Designing a minibinder against probable N-acetyltransferase 14

The target is probable N-acetyltransferase 14, and the sequence used here may be only one of its domains. The binder is a 75-residue minibinder. Structures and outcomes alike are computed: a model predicts each interface and scores how binding should change, and nothing here is measured.

Target sequence: MEVLAEVHHRDGYPVNWPDRPADWLSSGARLGAWVAEFDGRVAGHVALYAAGEGDVAPTRWPEGPTAVVSRLFVAPWARGHRLGALLIGRADAEARRRGLHPVLDVVATDTAAAALYERLGWRLLATVEQRWGPEQTVTMHCYAAPR

Starting binder sequence: SILPYQLDLSIDDDGNLIIELFRDDGGSPNPELIATARVFLEGDFEIEFANPPSEASIRFRRQVVRLVIELYVNN

A model of the two together, with the target as the first chain:
Amino acid sequence: MEVLAEVHHRDGYPVNWPDRPADWLSSGARLGAWVAEFDGRVAGHVALYAAGEGDVAPTRWPEGPTAVVSRLFVAPWARGHRLGALLIGRADAEARRRGLHPVLDVVATDTAAAALYERLGWRLLATVEQRWGPEQTVTMHCYAAPR
Amino acid sequence: SILPYQLDLSIDDDGNLIIELFRDDGGSPNPELIATARVFLEGDFEIEFANPPSEASIRFRRQVVRLVIELYVNN
Repeated sequence: MEVLAEVHHRDGYPVNWPDRPADWLSSGARLGAWVAEFDGRVAGHVALYAAGEGDVAPTRWPEGPTAVVSRLFVAPWARGHRLGALLIGRADAEARRRGLHPVLDVVATDTAAAALYERLGWRLLATVEQRWGPEQTVTMHCYAAPR
Repeated sequence: SILPYQLDLSIDDDGNLIIELFRDDGGSPNPELIATARVFLEGDFEIEFANPPSEASIRFRRQVVRLVIELYVNN
């Protein structure tokens, strides 16, 4: 029998709830999410989603079904320890376990992320322009994991 | 040390965010549940632990809750 020990934390944290939290949270069929611990602190995160409407990279991988890697984060103080590669690798393994090929989009100005993906052997599928607002167009790179 | 942990996120019947943190063992069907947090609409939260945790472990898990709020709820 597993014994639960409870510790209450009453320091309120600002929350900006969406109108329909359950619908919002489950949108895009989240397949997995992971956090990394380094030196007793949260050092990174990655998530994996089933491909949904509006995802560009899946449209550029005609070879089979895909999953989208997203929300990759590595804390600045934890950089230089290969946590990005570890997190991407975990999401990649989960996608493969499900028979899905990992893909992602990254803003072209995020050269560190693009360099990471290329160093890991990910292939550039396309570079596209996306409209993020009435006067905002962003260049995105679409990558796919190695076969 | 073991770096990644698995997260499961859901909303309970009262509209609270439920965060379950699991030790990641490479896709086992029954991963070890380490902690469950319930984030109330006001923003305070409670965390339940599978075993009494060290103080460092408590701080890490509080940081996980705040990260989830920032990544999945606030933006």

The starting design sits on the target through three elements. Its first strand runs beside a target strand, with backbone hydrogen bonds from binder Leu3, Tyr5 and Leu7 to target Glu37, Val35 and Ala33. Further along, binder Leu9 and Ile11 rest against target Leu25. The fourth strand, from Gly43 to Phe49, follows the target's N-terminal segment from Tyr13 back to Val7. The C-terminal helix crosses between them, laying Phe60, Val64, Leu67 and Tyr72 over target Val42 and His45, while Ile69 and Glu70 reach target Tyr13. Binder Leu17, Val39, Leu41 and Val73 surround target Trp17.

The first candidate carries Gly43 to Phe and Leu67 to Ser. In the starting design, Gly43 shares a backbone hydrogen bond with target Tyr13, and Leu67 lies against target His45 and Phe73. Together the substitutions are predicted to impair binding, so the starting design remains the working design. The binder shifts in its predicted pose: Phe43 now meets target Trp17 and Trp24, but the Tyr13 bond is gone, and Ser67 keeps only a faint contact with Val42. A likely reason is that serine is too small and polar to replace leucine's greasy contact, though the pair cannot be separated.

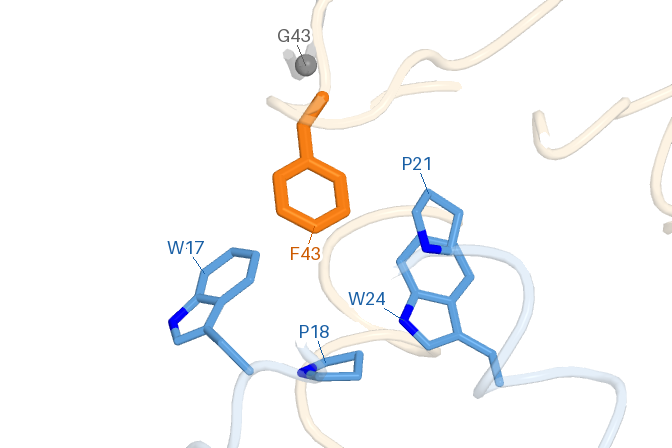
Gly43 to Phe, with the old binder laid onto the new pose: old side chain gray, new one orange, and target Trp17, Pro18, Pro21 and Trp24 blue. Only one of the repeated predictions is pictured each time, with dashes for its possible hydrogen bonds; the text goes by what most predictions agree on, which may be fewer bonds.

Next come Leu3 to Arg and Phe60 to Thr. Leu3 offers target Glu37 a backbone hydrogen bond, and Phe60 covers target Glu37, Arg41 and Val42. This candidate is predicted to bind better and becomes the working design. Arg3 keeps the backbone bond, while Thr60 retains Glu37 and hydrogen-bonds through its side chain to the backbone of Gly40, giving up Arg41 and Val42. Arginine's positive charge plausibly suits the neighborhood of acidic Glu37, although no salt bridge between them appears and the two substitutions arrive together.

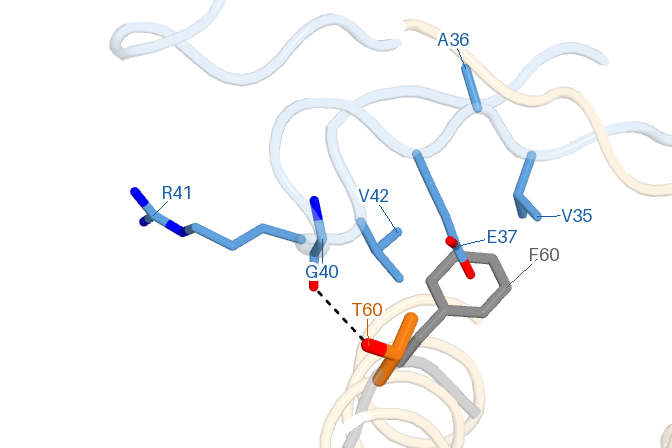
Phe60 to Thr, with target Val35, Ala36, Glu37, Gly40, Arg41 and Val42.

The following candidate returns Thr60 to Phe and changes Arg61 to Lys. Thr60 has the contacts just described, and Arg61 forms a salt bridge with target Glu37. The predicted effect is positive, and this candidate becomes the working design. Phe60 again covers Glu37, Arg41 and Val42, now with Gly40 as well, while Lys61 has no lasting contact with the target. The broad hydrophobic ring probably matters more here than the lost salt bridge, but that is an inference from a paired change.

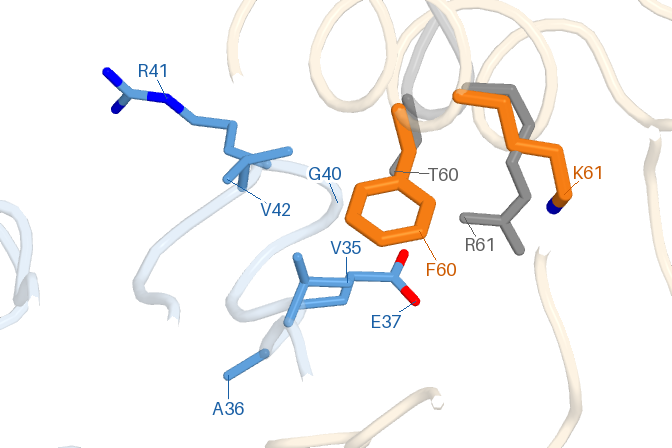
Thr60 to Phe and Arg61 to Lys, with target Val35, Ala36, Glu37, Gly40, Arg41 and Val42.

Leu41 to Gly and Glu48 to Arg are tried next. Leu41 touches target Trp17 and hydrogen-bonds to it through its backbone; Glu48 rests on target His8 and Glu6, with its negative charge close to that of Glu6. The pair is predicted to diminish binding greatly, and the working design stays. The model finds no dependable placement for this variant, so its new contacts cannot be read. Relieving the repulsion with Glu6 might have been expected to help, and the contacts do not explain why it fails to.

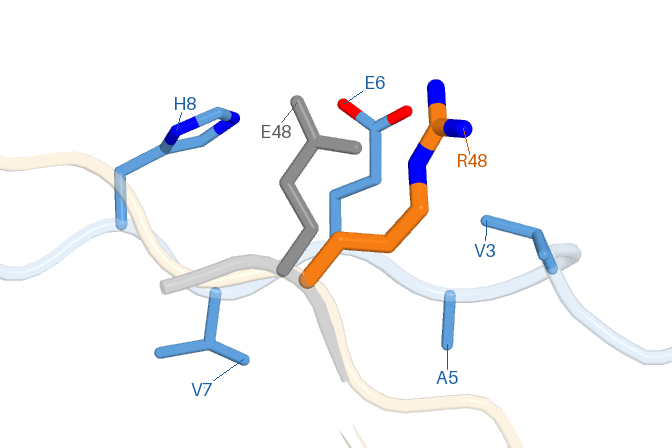
Glu48 to Arg, with the variant laid onto the earlier design's pose beside target Val3, Ala5, Glu6, Val7 and His8.

Another candidate combines Leu41 to Gly with Gly43 to Asp. The residues replaced are the Leu41 that covers target Trp17 and the Gly43 whose backbone bonds to target Tyr13. Predicted binding is essentially unchanged, and the working design is kept. The pose moves, Gly41 just grazes Trp17, and Asp43 makes no lasting contact. Binder Leu17 and Val73 gain contacts with target Leu25 and Trp24, which may offset these losses. Since Leu41 to Gly is tolerated in this company, suspicion in the previous candidate leans toward Glu48 to Arg, without proving it.

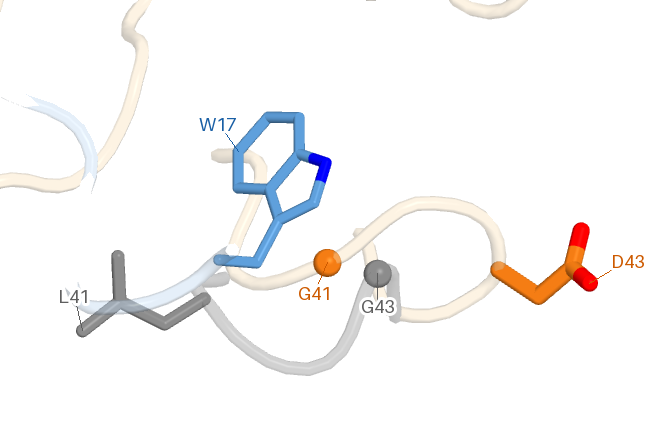
Leu41 to Gly and Gly43 to Asp, with the old binder laid onto the new pose beside target Trp17.

Pro4 to Leu is then paired with Gly43 to Asp. Pro4 touches target Leu86, and Gly43 again supplies the backbone bond to Tyr13. The candidate is predicted to bind worse, so the working design stands. Leu4 actually reaches more of the target, meeting Ala36, Leu86 and Arg90, yet Asp43 has no lasting partner and the backbone bonds from binder Leu9 to Arg30 and Leu41 to Trp17 disappear. Extra contact at position 4 evidently does not make up for what is lost elsewhere.

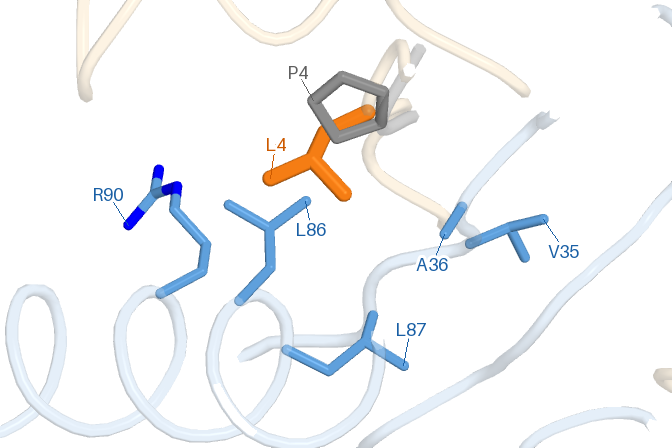
Pro4 to Leu, with target Val35, Ala36, Leu86, Leu87 and Arg90.

Gln6 to Glu and Leu67 to Phe follow. Gln6 lies against target Trp34, and Leu67 against target His45. The model expects binding much like before, and nothing is carried forward. Glu6 of the binder still touches Trp34, while Phe67 spreads over target Val35, Val42, His45 and Phe73. Binder Gln63 loses its packing against Val42, perhaps because the larger ring takes up that surface.

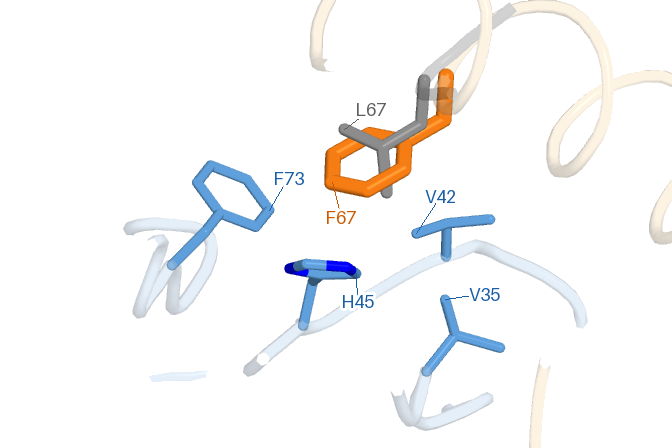
Leu67 to Phe, with target Val35, Val42, His45 and Phe73.

The next pair is Glu48 to Tyr and Val64 to Thr. Glu48 sits by target Glu6 and His8, and Val64 contacts target Val42. Binding is predicted to be far worse, leaving the working design in place. No trustworthy arrangement emerges, so neither new side chain can be assigned a contact. Threonine is more polar than valine and may suit Val42 less well, but the substitution at 48 could equally be responsible.

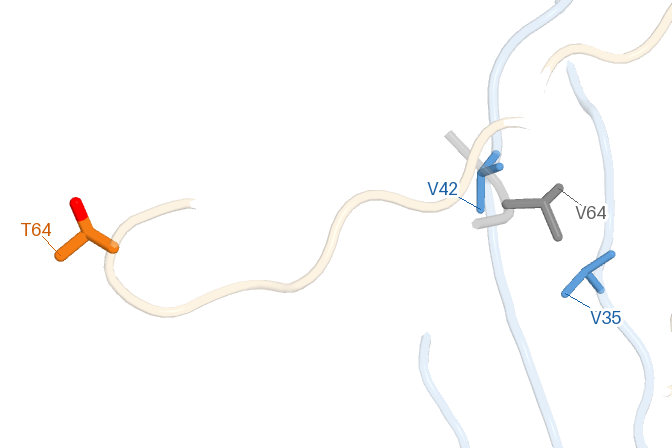
Val64 to Thr, with the variant laid onto the earlier design's pose beside target Val35 and Val42.

Glu70 to Gln and Tyr72 to Arg alter the end of the helix. Glu70 hydrogen-bonds to target Tyr13, and Tyr72 hydrogen-bonds to target His45 while also lying against Arg71. This candidate is predicted to impair binding severely and is not adopted. Its placement is too uncertain to describe. Arginine at 72 would bring positive charge toward target Arg71, a plausible source of repulsion, though the change at 70 may contribute.

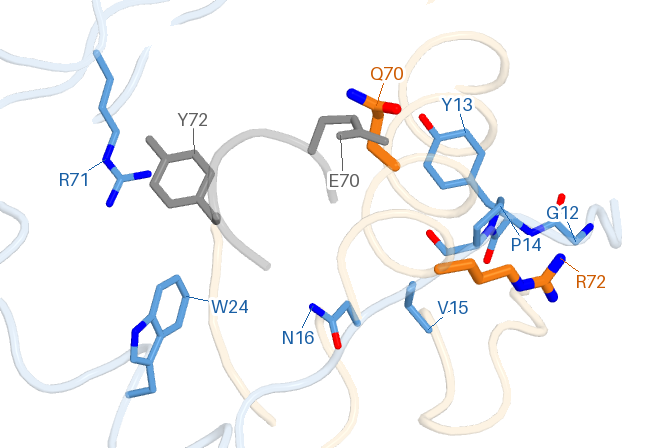
Glu70 to Gln and Tyr72 to Arg, with the variant laid onto the earlier design's pose beside target Gly12, Tyr13, Pro14, Val15, Asn16, Trp24 and Arg71.

A further candidate joins Glu32 to Trp with Gly43 to Phe. Glu32 has no lasting contact with the target, whereas Gly43 holds the Tyr13 backbone bond. The predicted effect is strongly negative, and the working design is retained. Trp32 only brushes target Glu2; Phe43 rests on target Val15 but forfeits the bond to Tyr13. Binder Glu46 also loses its salt bridge with target Arg10, which may help explain the drop.

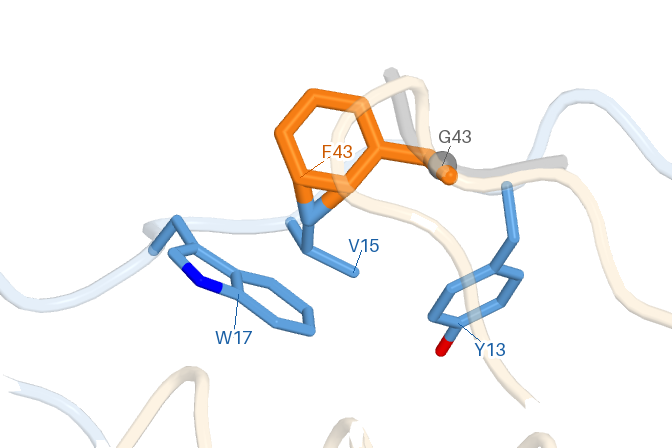
Gly43 to Phe, with target Tyr13, Val15 and Trp17.

Leu41 to Met and Phe60 to Val come next. Leu41 covers target Trp17, and Phe60 spans target Glu37, Gly40, Arg41 and Val42. The two are predicted to bind far worse, so both are dropped. No reliable pose is available to show the new contacts. Valine is much smaller than phenylalanine and probably covers less of that patch, although methionine at 41 is not ruled out as a cause.

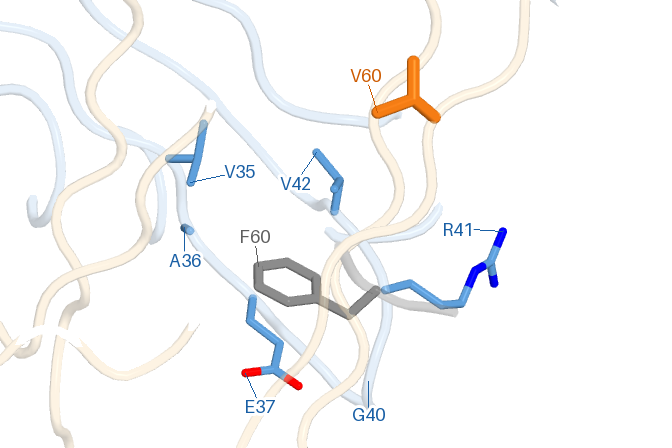
Phe60 to Val, with the variant laid onto the earlier design's pose beside target Val35, Ala36, Glu37, Gly40, Arg41 and Val42.

Two leucines become tyrosines in the following candidate, Leu9 to Tyr and Leu67 to Tyr. Leu9 touches target Leu25 and Arg30, with a backbone hydrogen bond to Arg30; Leu67 touches target His45. The pair is predicted to diminish binding, and the working design remains. Tyr9 keeps all its predecessor's contacts, and Tyr67 adds Val42 to His45, but binder Val39 comes away from Trp17 and Gln63 from Val42. The added hydroxyls may be poorly matched to greasy surroundings.

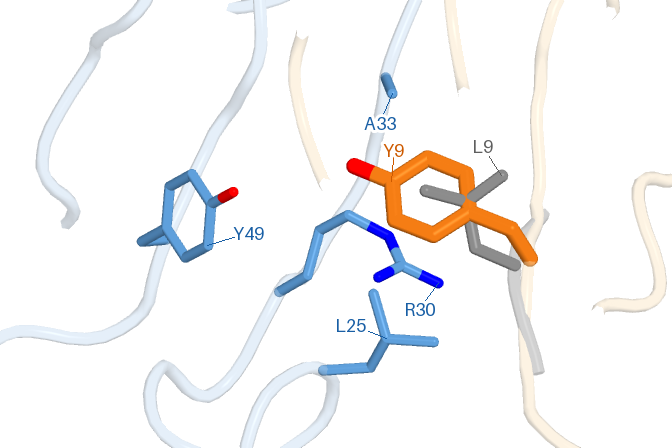
Leu9 to Tyr, with target Leu25, Arg30, Ala33 and Tyr49.

Glu48 to Ser is tested with Val64 to Ala. The original side chains meet target Glu6 and His8 at one site and target Val42 at the other. A large loss of binding is predicted, and neither substitution is kept. Again the model gives no dependable pose. Both replacements are smaller, so lost contact is a reasonable suspicion, but the pair does not show where it matters.

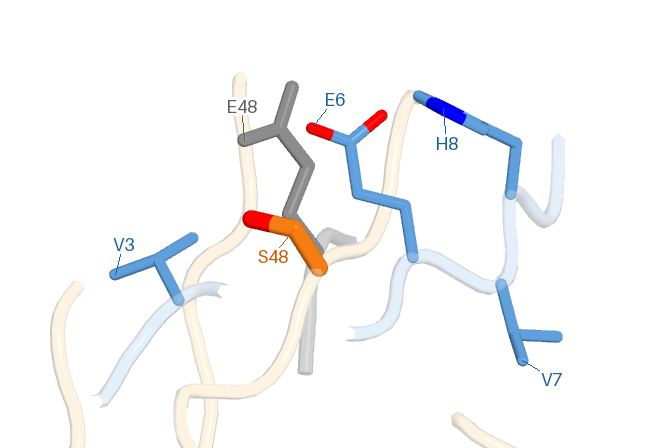
Glu48 to Ser, with the variant laid onto the earlier design's pose beside target Val3, Glu6, Val7 and His8.

Leu7 to Ile and Ile58 to Glu are introduced together. Leu7 pairs through its backbone with target Ala33 and also covers Val35; Ile58 touches target His9. The model sees no real change in binding, so the working design continues. Ile7 preserves every contact of Leu7, as expected for a side chain of equal size and greasiness, while Glu58 finds no lasting partner.

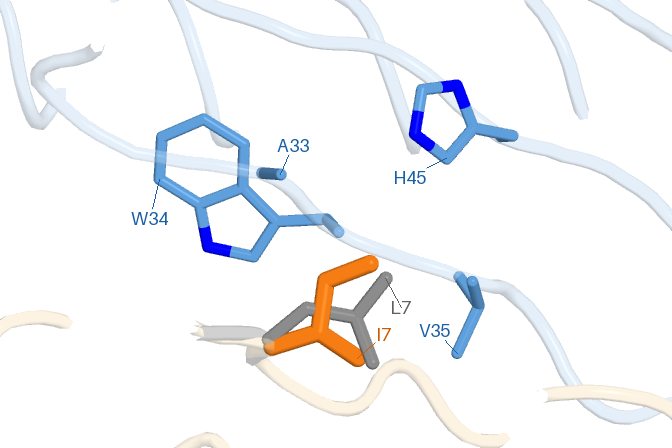
Leu7 to Ile, with target Ala33, Trp34, Val35 and His45.

Ile69 to Leu and Leu71 to Glu return to the helix. Ile69 lies on target Tyr13 and Val15; Leu71 touches target His45 and bonds through its backbone to Arg71. Predicted binding holds level, and the working design is unchanged. Leu69 keeps both contacts. Glu71 gives up His45 but adds a salt bridge to Arg71, a charge match that may balance the loss.

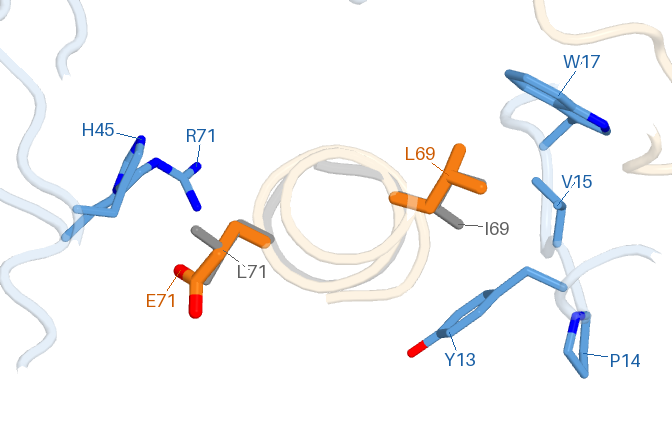
Ile69 to Leu and Leu71 to Glu, with target Tyr13, Pro14, Val15, Trp17, His45 and Arg71.

The next candidate has Glu48 to Asp and Val73 to Met. Glu48 rests on target Glu6 and His8, and Val73 on target Trp17. This too is predicted to bind about as well as the working design, which is kept. Asp48 hydrogen-bonds to His8, and Met73 extends over Val15, Trp17 and Pro18. Aspartate retains the acidic character of position 48, which may be why this change is tolerated.

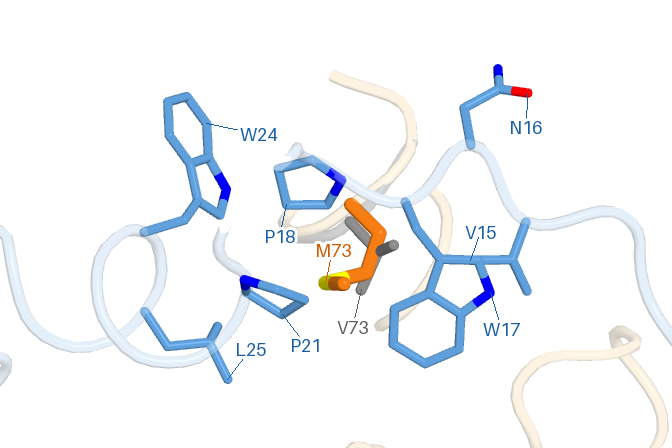
Val73 to Met, with target Val15, Asn16, Trp17, Pro18, Pro21, Trp24 and Leu25.

Glu46 to Val is combined with Ala56 to Leu. Glu46 makes a salt bridge with target Arg10 and a hydrogen bond with target His8, whereas Ala56 has only a slight contact with target Gly40. The candidate is predicted to bind far worse and is set aside. Its pose is unresolved, but valine cannot form a salt bridge, so losing the Arg10 partnership is a likely contributor.

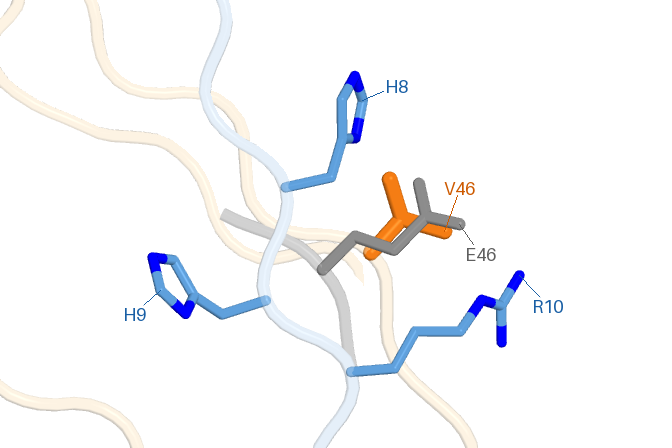
Glu46 to Val, with the variant laid onto the earlier design's pose beside target His8, His9 and Arg10.

Arg3 to Lys and Ile58 to Tyr form another pair. Arg3 holds the backbone bond to target Glu37, and Ile58 lies on target His9. Binding is predicted to stay about the same, so neither substitution is adopted. Lys3 keeps the backbone bond and rests on Glu37, while Tyr58 makes only light contact with His9 and Asp11. Lysine preserves arginine's positive charge, which may explain why little changes.

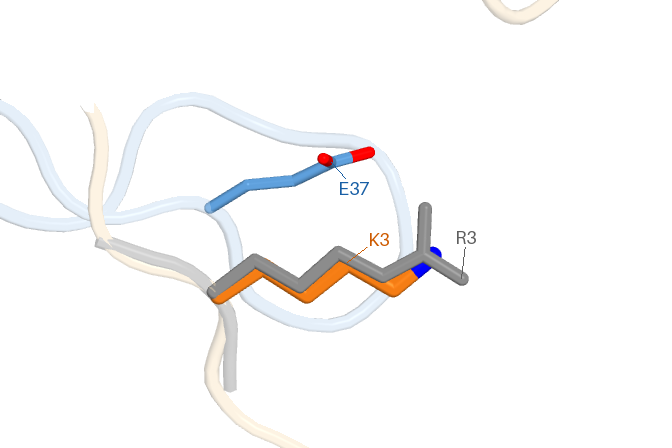
Arg3 to Lys, with target Glu37.

The overall best is therefore the design carrying Arg3, Phe60 and Lys61. It differs from the start only by Leu3 to Arg and Arg61 to Lys, and it is predicted to bind far better.

Final binder sequence: SIRPYQLDLSIDDDGNLIIELFRDDGGSPNPELIATARVFLEGDFEIEFANPPSEASIRFKRQVVRLVIELYVNN

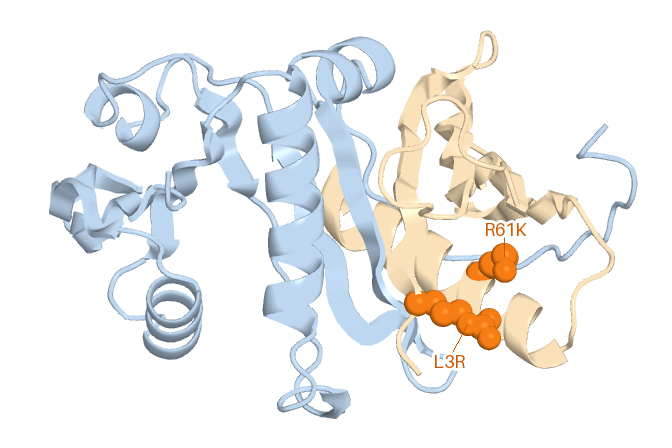
The whole final complex, target pale blue and binder pale orange, with the side chains that differ from the start shown as orange spheres.

What this target wants, as far as the predictions can say, is a first strand paired with its Ala33 to Glu37 strand, with a positive residue at binder position 3 near Glu37: arginine arrives in an improved pair, and lysine holds level. Position 7 accepts leucine or isoleucine. On the helix, phenylalanine at 60 is favored over the target's Gly40 to Val42 patch; valine there appears in a far worse pair. Position 67 favors leucine or phenylalanine against His45, while serine and tyrosine both occur in worse pairs. Tyr72 and Glu70 are best kept, since changing them together is costly. Position 71 can be greasy or acidic beside Arg71.

On the fourth strand, Gly43 is the safest choice: neither phenylalanine nor aspartate keeps its backbone bond to Tyr13, and no candidate carrying either one improves. The predictions also favor acidic residues at 46, facing Arg10, and at 48, beside His8, where aspartate is tolerated but arginine, tyrosine and serine appear only in far worse pairs. Val64 is prudent to leave alone, although its changes were always coupled to changes at 48. Around Trp17, Leu41 and Val73 serve well, with methionine acceptable at 73. Above all, the predictions advise against trading an established charge pair or backbone bond for mere extra bulk.